# Side-chain recognition of an ArsR-type helix-turn-helix domain

The site on this HTH arsR-type domain-containing protein from Pseudomonadota posed a mixed chemical problem. Aromatic and aliphatic groups lay beside amides and positively charged side chains, spread over helices, strands and loops. A binder had to cover the nonpolar surface while accommodating its polar neighbours.

Target sequence: MRLAALAQETRLAVFRALVQAGPDGLNPGLLAETLGTAQATLSFHLKELKNAGLIQARQESRFIFYSVDFTAMNELLSFLTENCCGGDGSVCEVASS

Starting sequence of the 76-residue minibinder: SPEEEADAVVGSVYFLLQDNSMMAEKQGDKKALKQIDSISTKAFEMDEDNDEDLKELRRLLKKLKKMKKKLEAKEQ

This is the structural model for those sequences.
Amino acid sequence: MRLAALAQETRLAVFRALVQAGPDGLNPGLLAETLGTAQATLSFHLKELKNAGLIQARQESRFIFYSVDFTAMNELLSFLTENCCGGDGSVCEVASS
Amino acid sequence: SPEEEADAVVGSVYFLLQDNSMMAEKQGDKKALKQIDSISTKAFEMDEDNDEDLKELRRLLKKLKKMKKKLEAKEQ
């Protein structure tokens, strides 16, 4: 389940860093450096996020990049904010679908 | 645990691919870059939860560690 994959402090931080990197994402080396996280810990969290469908991996030349699946993220955000505040979405600033 | 060990192997492979690529590019070592391209393609296709693929990933990791030592020797 996608939400459960975000219920860990380090894993959430990994996900947020990839969101901020945008569609191009980040390679694991730069991501580990940015977060100050050991490579083994990062690899575990990336695998959990990927298995949950929240991020994707791609190879470009000899490098591996991870990026957020923004469709999946927007679906999650829409679910969480659907009918918020007693069904009045006007008080929520996130986009509704 | 076996899952944590497998994840660590994958992580080490990906980190060494990046580090070795940077060193080999700085040195103009085209032979090393060609080897790194091959290893990267193989590693990306591997499933670390599959025992045979994990064995291959360990072999690739060993090759990358040997390559790192050779590249570092040229830096000195």
């Amino acid at each position: 389940m996608r939400l459960a994959a975000l219920a860990q402090e380090t894993r959430l931080a990994v996900f947020r860093a990839l969101v901020q990197a945008g569609p191009d994402g980040l390679n694991p080396g730069l991501l580990a450096e940015t977060l100050g996280t050991a490579q083994a810990t990062l690899s575990f969290h990336l695998k959990e996020l990927k298995n949950a469908g929240l991020i994707q991996a791609r190879q470009e030349s000899r490098f591996i990049f991870y990026s957020v699946d923004f469709t999946a993220m927007n679906e999650l955000l829409s679910f969480l904010t659907e009918n918020c505040c007693g069904g009045d979405g006007s008080v929520c600033e996130v986009a509704s679908s | 645990s076996p899952e944590e060990e497998a994840d660590a192997v994958v992580g080490s492979v990906y980190f060494l691919l990046q580090d070795n690529s940077m060193m080999a590019e700085k040195q103009g070592d085209k032979k090393a870059l060609k080897q790194i391209d091959s290893i990267s393609t193989k590693a990306f296709e591997m499933d670390e939860d599959n025992d045979e693929d994990l064995k291959e990933l360990r072999r690739l990791l060993k090759k990358l560690k040997k390559m790192k030592k050779k590249l570092e020797a040229k830096e000195q």

The binder met the target with two helices and a loop. All structures and binding outcomes were computed, and none was measured in the laboratory. Each round edited the running best and was compared with it.

## Around the target's Arg62, Phe63 and Ile64

Round 1 combined Q18N and S40A. In helix 1, binder Gln18 had hydrogen-bonded to the backbone of target Gly29 and rested against Phe63. In helix 2, Ser40 had hydrogen-bonded to target Gln59 and the backbone of Arg62. The pair proved a winner for predicted binding and became the running best. Asn18 kept Phe63 but bonded to the backbone of target Ile64, while Ala40 simply lay against Arg62. The shorter amide may have suited the strand better, although neither edit could take sole credit.

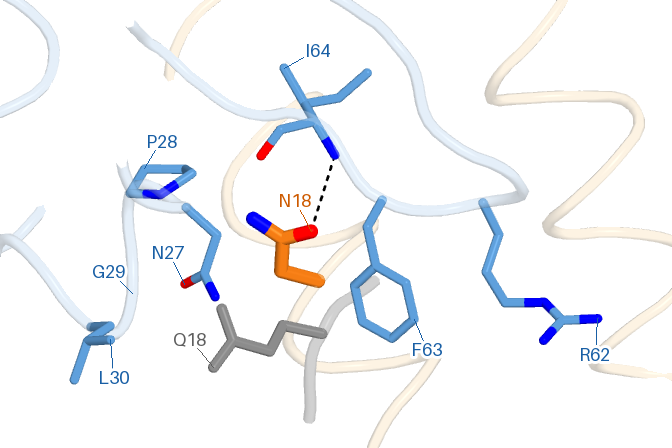
Q18N near target Gly29, Phe63 and Ile64, with the old side chain gray, the new one orange and target residues blue. These views use one predicted model apiece and draw its polar contacts as dashes; the description keeps to bonds found in a majority of the models.

Round 2 introduced L17Y and S21F in helix 1, where Leu17 had only grazed target Arg62 and Ile64, and Ser21 had sat against Arg62 and Phe63. With these edits, the complex was predicted to form far less readily. No reliable binding arrangement emerged, so crowding by the added rings remained a conjecture.

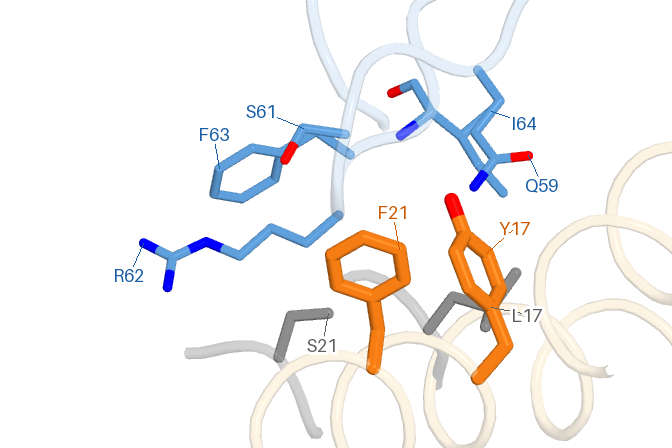
L17Y and S21F beside target Arg62, Phe63 and Ile64.

Round 3 paired L17E, at the same lightly engaged leucine, with D19L, at a helix 1 aspartate that had no persistent target contact. Their effect was to lower predicted affinity. The binder could not be placed with confidence, and the cause stayed unresolved.

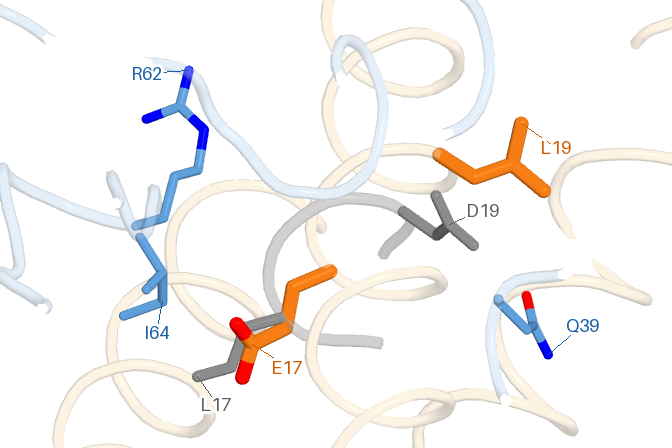
L17E and D19L with target Gln39, Arg62 and Ile64.

## The faces of the two binder helices

Round 4 made F15L and L33R. Binder Phe15, in helix 1, had covered target Pro28, Gln39 and Leu42, and Leu33, in helix 2, had leaned on Arg62. The combination was a loser for predicted binding. Leu15 reached only Gln39, and Arg33 brought a positive charge close to target Arg62. Reduced coverage and repulsion were both plausible costs.

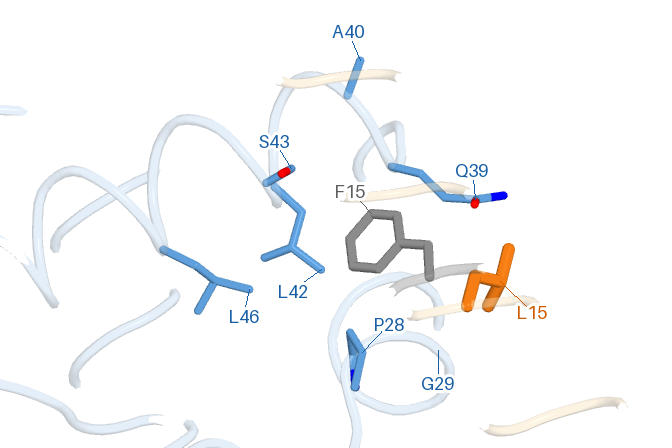
F15L near target Pro28, Gln39 and Leu42.

Round 5 replaced the same two nonpolar contacts through F15Q and L33D. The complex was expected to form less readily, and its geometry was uncertain. An acid that might have complemented target Arg62 was thus insufficient in this pairing, perhaps because both edits removed nonpolar surface.

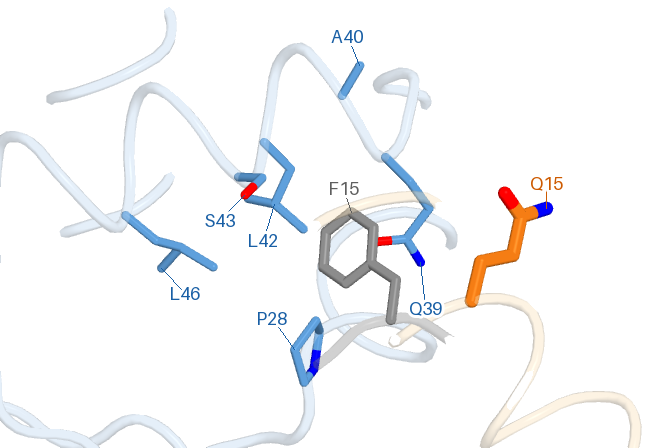
F15Q with target Pro28, Gln39 and Leu42.

Round 6 brought E4R and T41D. Binder Glu4, early in helix 1, had lain against target Phe44, and Thr41, in helix 2, had hydrogen-bonded to target Gln59. The edits raised predicted affinity and were carried forward. Arg4 and Asp41 kept the same partners, so the contacts alone did not explain the gain. Arginine can interact favorably with an aromatic face, and a carboxylate accepts hydrogen bonds well from an amide, so either might have contributed.

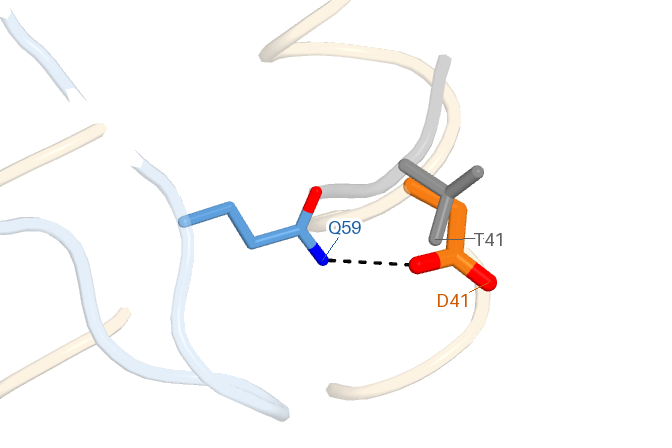
T41D beside target Gln59.

Round 7 combined Y14P and E48V. Binder Tyr14, in helix 1, had nestled against target Ile64 and Tyr66, while the binder's loop residue Glu48 had formed a salt bridge with target Lys47. This pair was a heavy loser for predicted binding. Pro14 retained only Ile64, and Val48 had no lasting partner. Proline's tendency to disrupt helices may have compounded the loss of the ion pair.

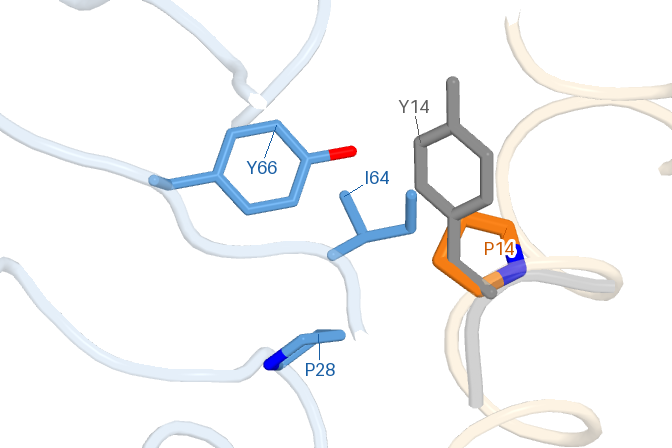
Y14P near target Pro28, Ile64 and Tyr66.

Round 8 applied Y14D to that tyrosine and F44M to binder Phe44, which had extended from helix 2 across target Ala57, Arg58, Gln59 and Ile64. The complex was predicted to form less readily. Yet Met44 kept those neighbours, and Asp14 kept its own while adding a hydrogen bond to target Tyr66. Broad, rigid rings may have covered these strands better than smaller or more flexible groups.

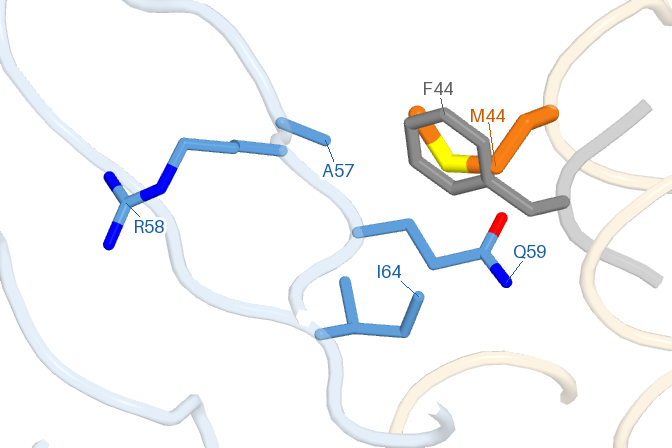
F44M against target Ala57, Arg58, Gln59 and Ile64.

## The target's Phe44 helix and the neighbouring strands

Round 9 tested D7L alone. Binder Asp7, in helix 1, had lain against target Lys47 and formed a salt bridge with it. The edit lowered predicted affinity. Leu7 touched target Phe44 and Lys47 and made a backbone hydrogen bond to Ser43, but the salt bridge was gone. Either the missing charge or the larger side chain could have been responsible.

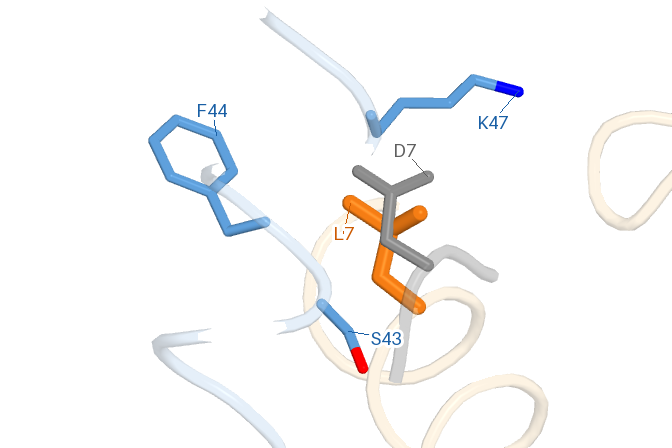
D7L beside target Ser43, Phe44 and Lys47.

Round 10 joined S21D and F44L, changing the binder serine next to target Arg62 and Phe63 and the binder ring spanning Ala57 to Gln59 and Ile64. The pair lost heavily in predicted binding. No dependable model of the complex resulted. Reduced strand coverage and a poorly accommodated charge were both possible causes.

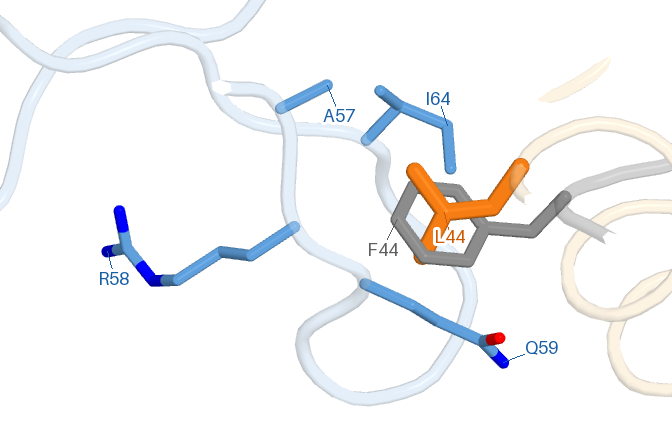
F44L with target Ala57, Arg58, Gln59 and Ile64.

Round 11 combined S21Y with I36K. Binder Ser21 and the helix 2 residue Ile36 had both lain against target Arg62, the serine also touching Phe63. The complex was expected to form far less readily, and its arrangement was again uncertain. Lys36 might have repelled the arginine. Every replacement for Ser21 had also been larger, suggesting limited room, although each had come with another edit.

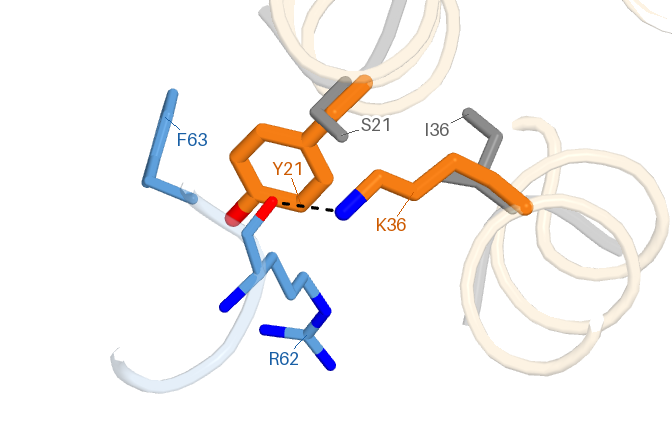
S21Y and I36K near target Arg62 and Phe63.

Round 12 returned to binder Asp7, still salt-bridged to target Lys47, with D7A. The edit raised predicted affinity and joined the running best. Ala7 fitted against target Phe44 and Lys47. Since alanine also gave up the salt bridge, the result with leucine was more plausibly a matter of size. A methyl group seemed sufficient here, and it may have avoided the cost of shielding a carboxylate from water.

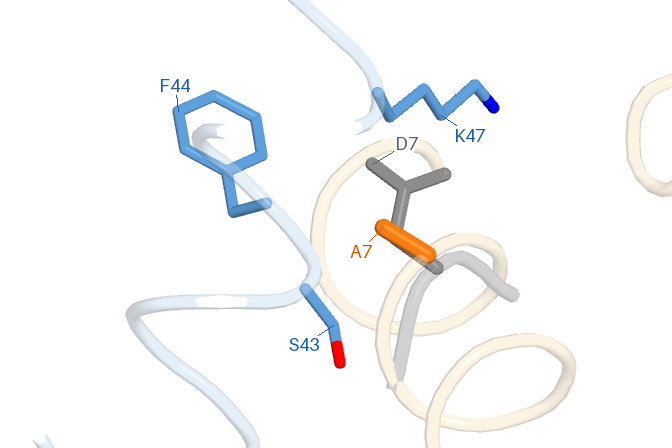
D7A beside target Ser43, Phe44 and Lys47.

Round 13 restored two starting residues through R4E and N18Q. Binder Arg4 had rested on target Phe44, and Asn18 had touched Phe63 while bonding to the Ile64 backbone. The reversal was a loser for predicted binding. Glu4 still met target Phe44, and Gln18 kept Phe63 but bonded to target Asn27 instead. This supported retaining Arg4 and Asn18 together, without showing which mattered more.

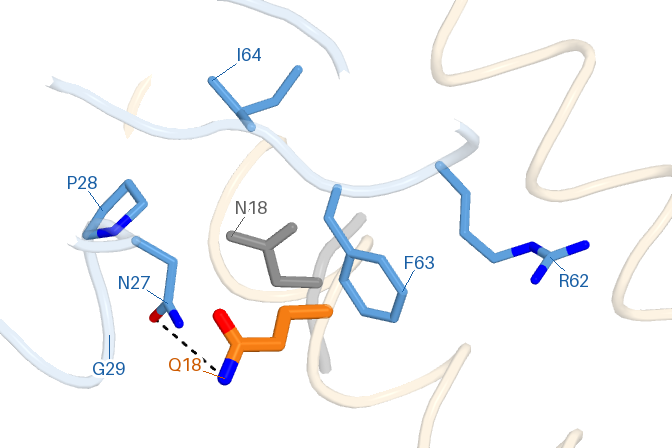
N18Q among target Asn27, Phe63 and Ile64.

## The binder's loop and the adjoining helix contacts

Round 14 altered the loop with E48Y and D49E, where binder Glu48 and Asp49 had each formed a salt bridge with target Lys47. The complex was predicted to form far less readily. Tyr48 merely lay against the lysine, and Glu49 made no sustained contact despite retaining its charge. The placement of the acids therefore appeared to matter.

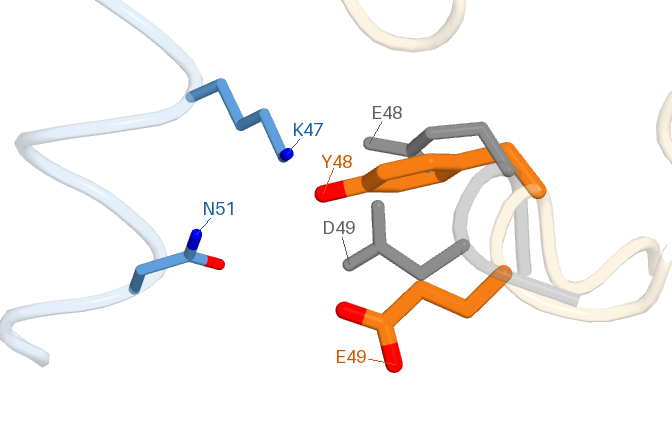
E48Y and D49E near target Lys47 and Asn51.

Round 15 made E3Q and F15A in helix 1. Binder Glu3 had only brushed target Phe44 and Lys47, whereas Phe15 in this running best had covered Pro28, Gly29 and Gln39. The edits lowered predicted affinity. Gln3 remained peripheral, and Ala15 scarcely reached target Pro28 and Gln39. Loss of the ring was the likelier cause, consistent with the leucine and glutamine variants, though none isolated it.

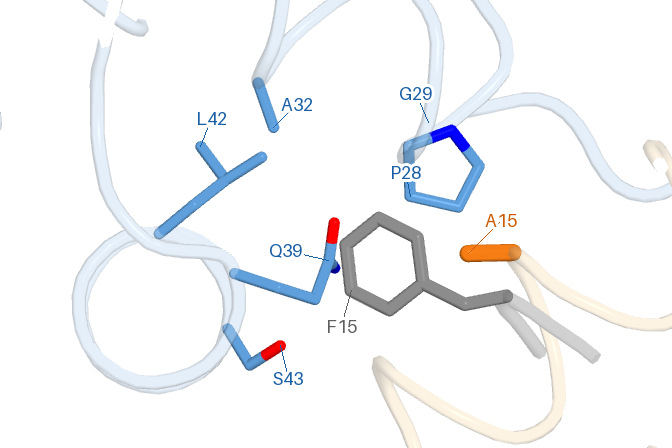
F15A with target Pro28, Gly29 and Gln39.

Round 16 combined F44Y and E48I, at the binder ring covering the target's strands and the glutamate paired with target Lys47. The combination lost by a wide margin in predicted binding. Tyr44 gained a hydrogen bond to the backbone of target Ala57 but left Ile64, and Ile48 touched Lys47 without complementing its charge. The lost salt bridge could have accounted for much of this, leaving the hydroxyl's own effect unknown.

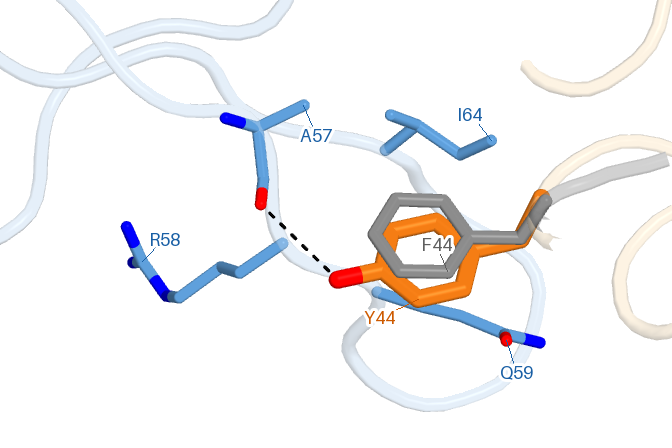
F44Y against target Ala57, Arg58, Gln59 and Ile64.

Round 17 introduced A7M and E48R. Binder Ala7 had contacted target Phe44 and Lys47, and binder Glu48 had been paired with that lysine. The complex was expected to form far less readily. Met7 kept alanine's partners, but Arg48 had no stable contact and binder Asp49 lost its salt bridge. Binder Asp47 and Glu52 paired with target Lys47 instead, and Asp47 also with target Lys50, apparently without compensating. Charge reversal was a likely cause, perhaps aggravated by bulk at position 7.

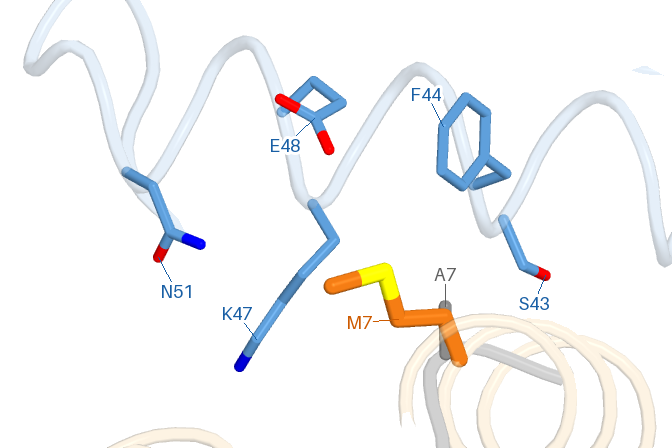
A7M near target Ser43, Phe44 and Lys47.

Round 18 tested S12A in helix 1. Binder Ser12 had hydrogen-bonded to target Gln39 in the starting design but had no regular partner in the running best. The edit left predicted affinity about unchanged and was not adopted. Ala12 likewise made no consistent contact, suggesting that the hydroxyl contributed little.

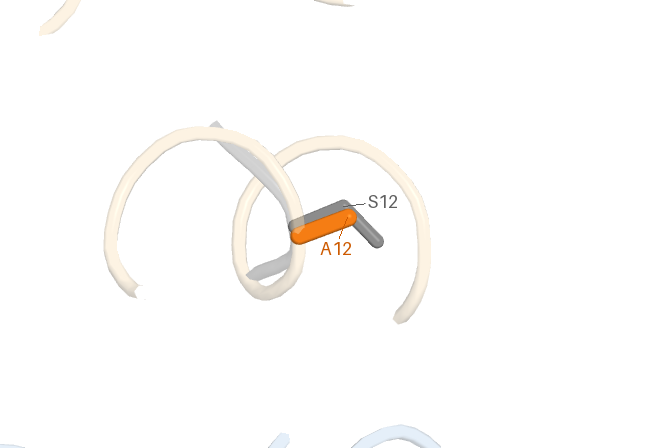
S12A, with no target residue close enough to be drawn.

Round 19 applied E48F alone to the binder glutamate that lay against target Lys47 and formed a salt bridge with it. The edit was a heavy loser for predicted binding. Phe48 still touched the lysine but could not form an ion pair. This isolated change, in agreement with the valine, tyrosine, isoleucine and arginine variants, pointed to the carboxylate as the important feature.

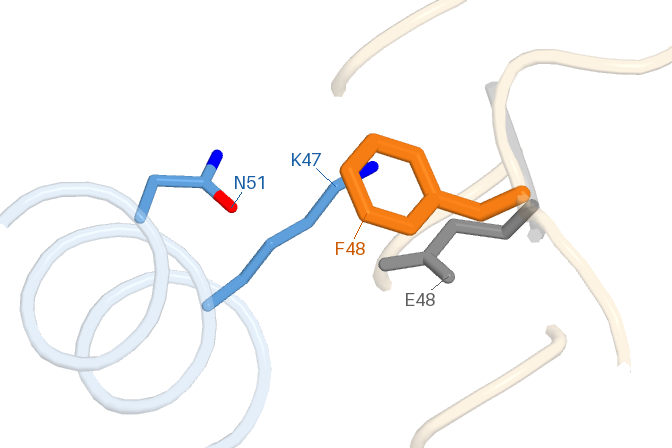
E48F beside target Lys47 and Asn51.

## The assembled interface

The best design overall came from round 12 and carried E4R, D7A, Q18N, S40A and T41D. Its predicted binding was far better than that of the starting design, and its interface was modelled with confidence.

Final sequence: SPEREAAAVVGSVYFLLNDNSMMAEKQGDKKALKQIDSIADKAFEMDEDNDEDLKELRRLLKKLKKMKKKLEAKEQ

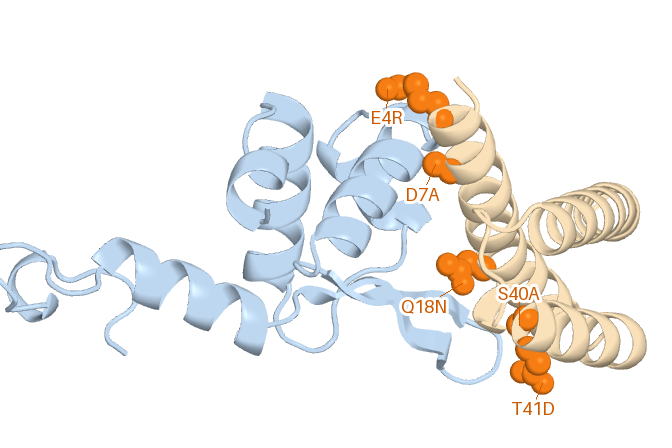
The whole final complex, with the target pale blue, the binder pale orange and side chains that differ from the start as orange spheres.

The predictions favored, most clearly, glutamate at binder position 48 and alanine at position 7, both facing target Lys47. Binder Asp49 supplied further charge pairing there. On evidence from paired edits, they also favored aromatic coverage: binder Tyr14 on target Ile64 and Tyr66, binder Phe15 on target Pro28, Gly29 and Gln39, and binder Phe44 across the target's strands.

Around target Arg62, the favored design placed small Ser21 and Ala40, nonpolar Leu33 and Ile36, and acidic Glu25 and Asp37, the last two never having been varied. Binder Asn18 bonded to the backbone of target Ile64, Asp41 bonded to target Gln59, and Arg4 lay on target Phe44, although their individual contributions were not separated.

Above all, the predictions argued against removing the acid at binder position 48 or placing a bulky residue at position 7. More tentatively, they disfavored enlarging Ser21, replacing the aromatic residues, putting proline in helix 1, and bringing positive charge close to target Arg62.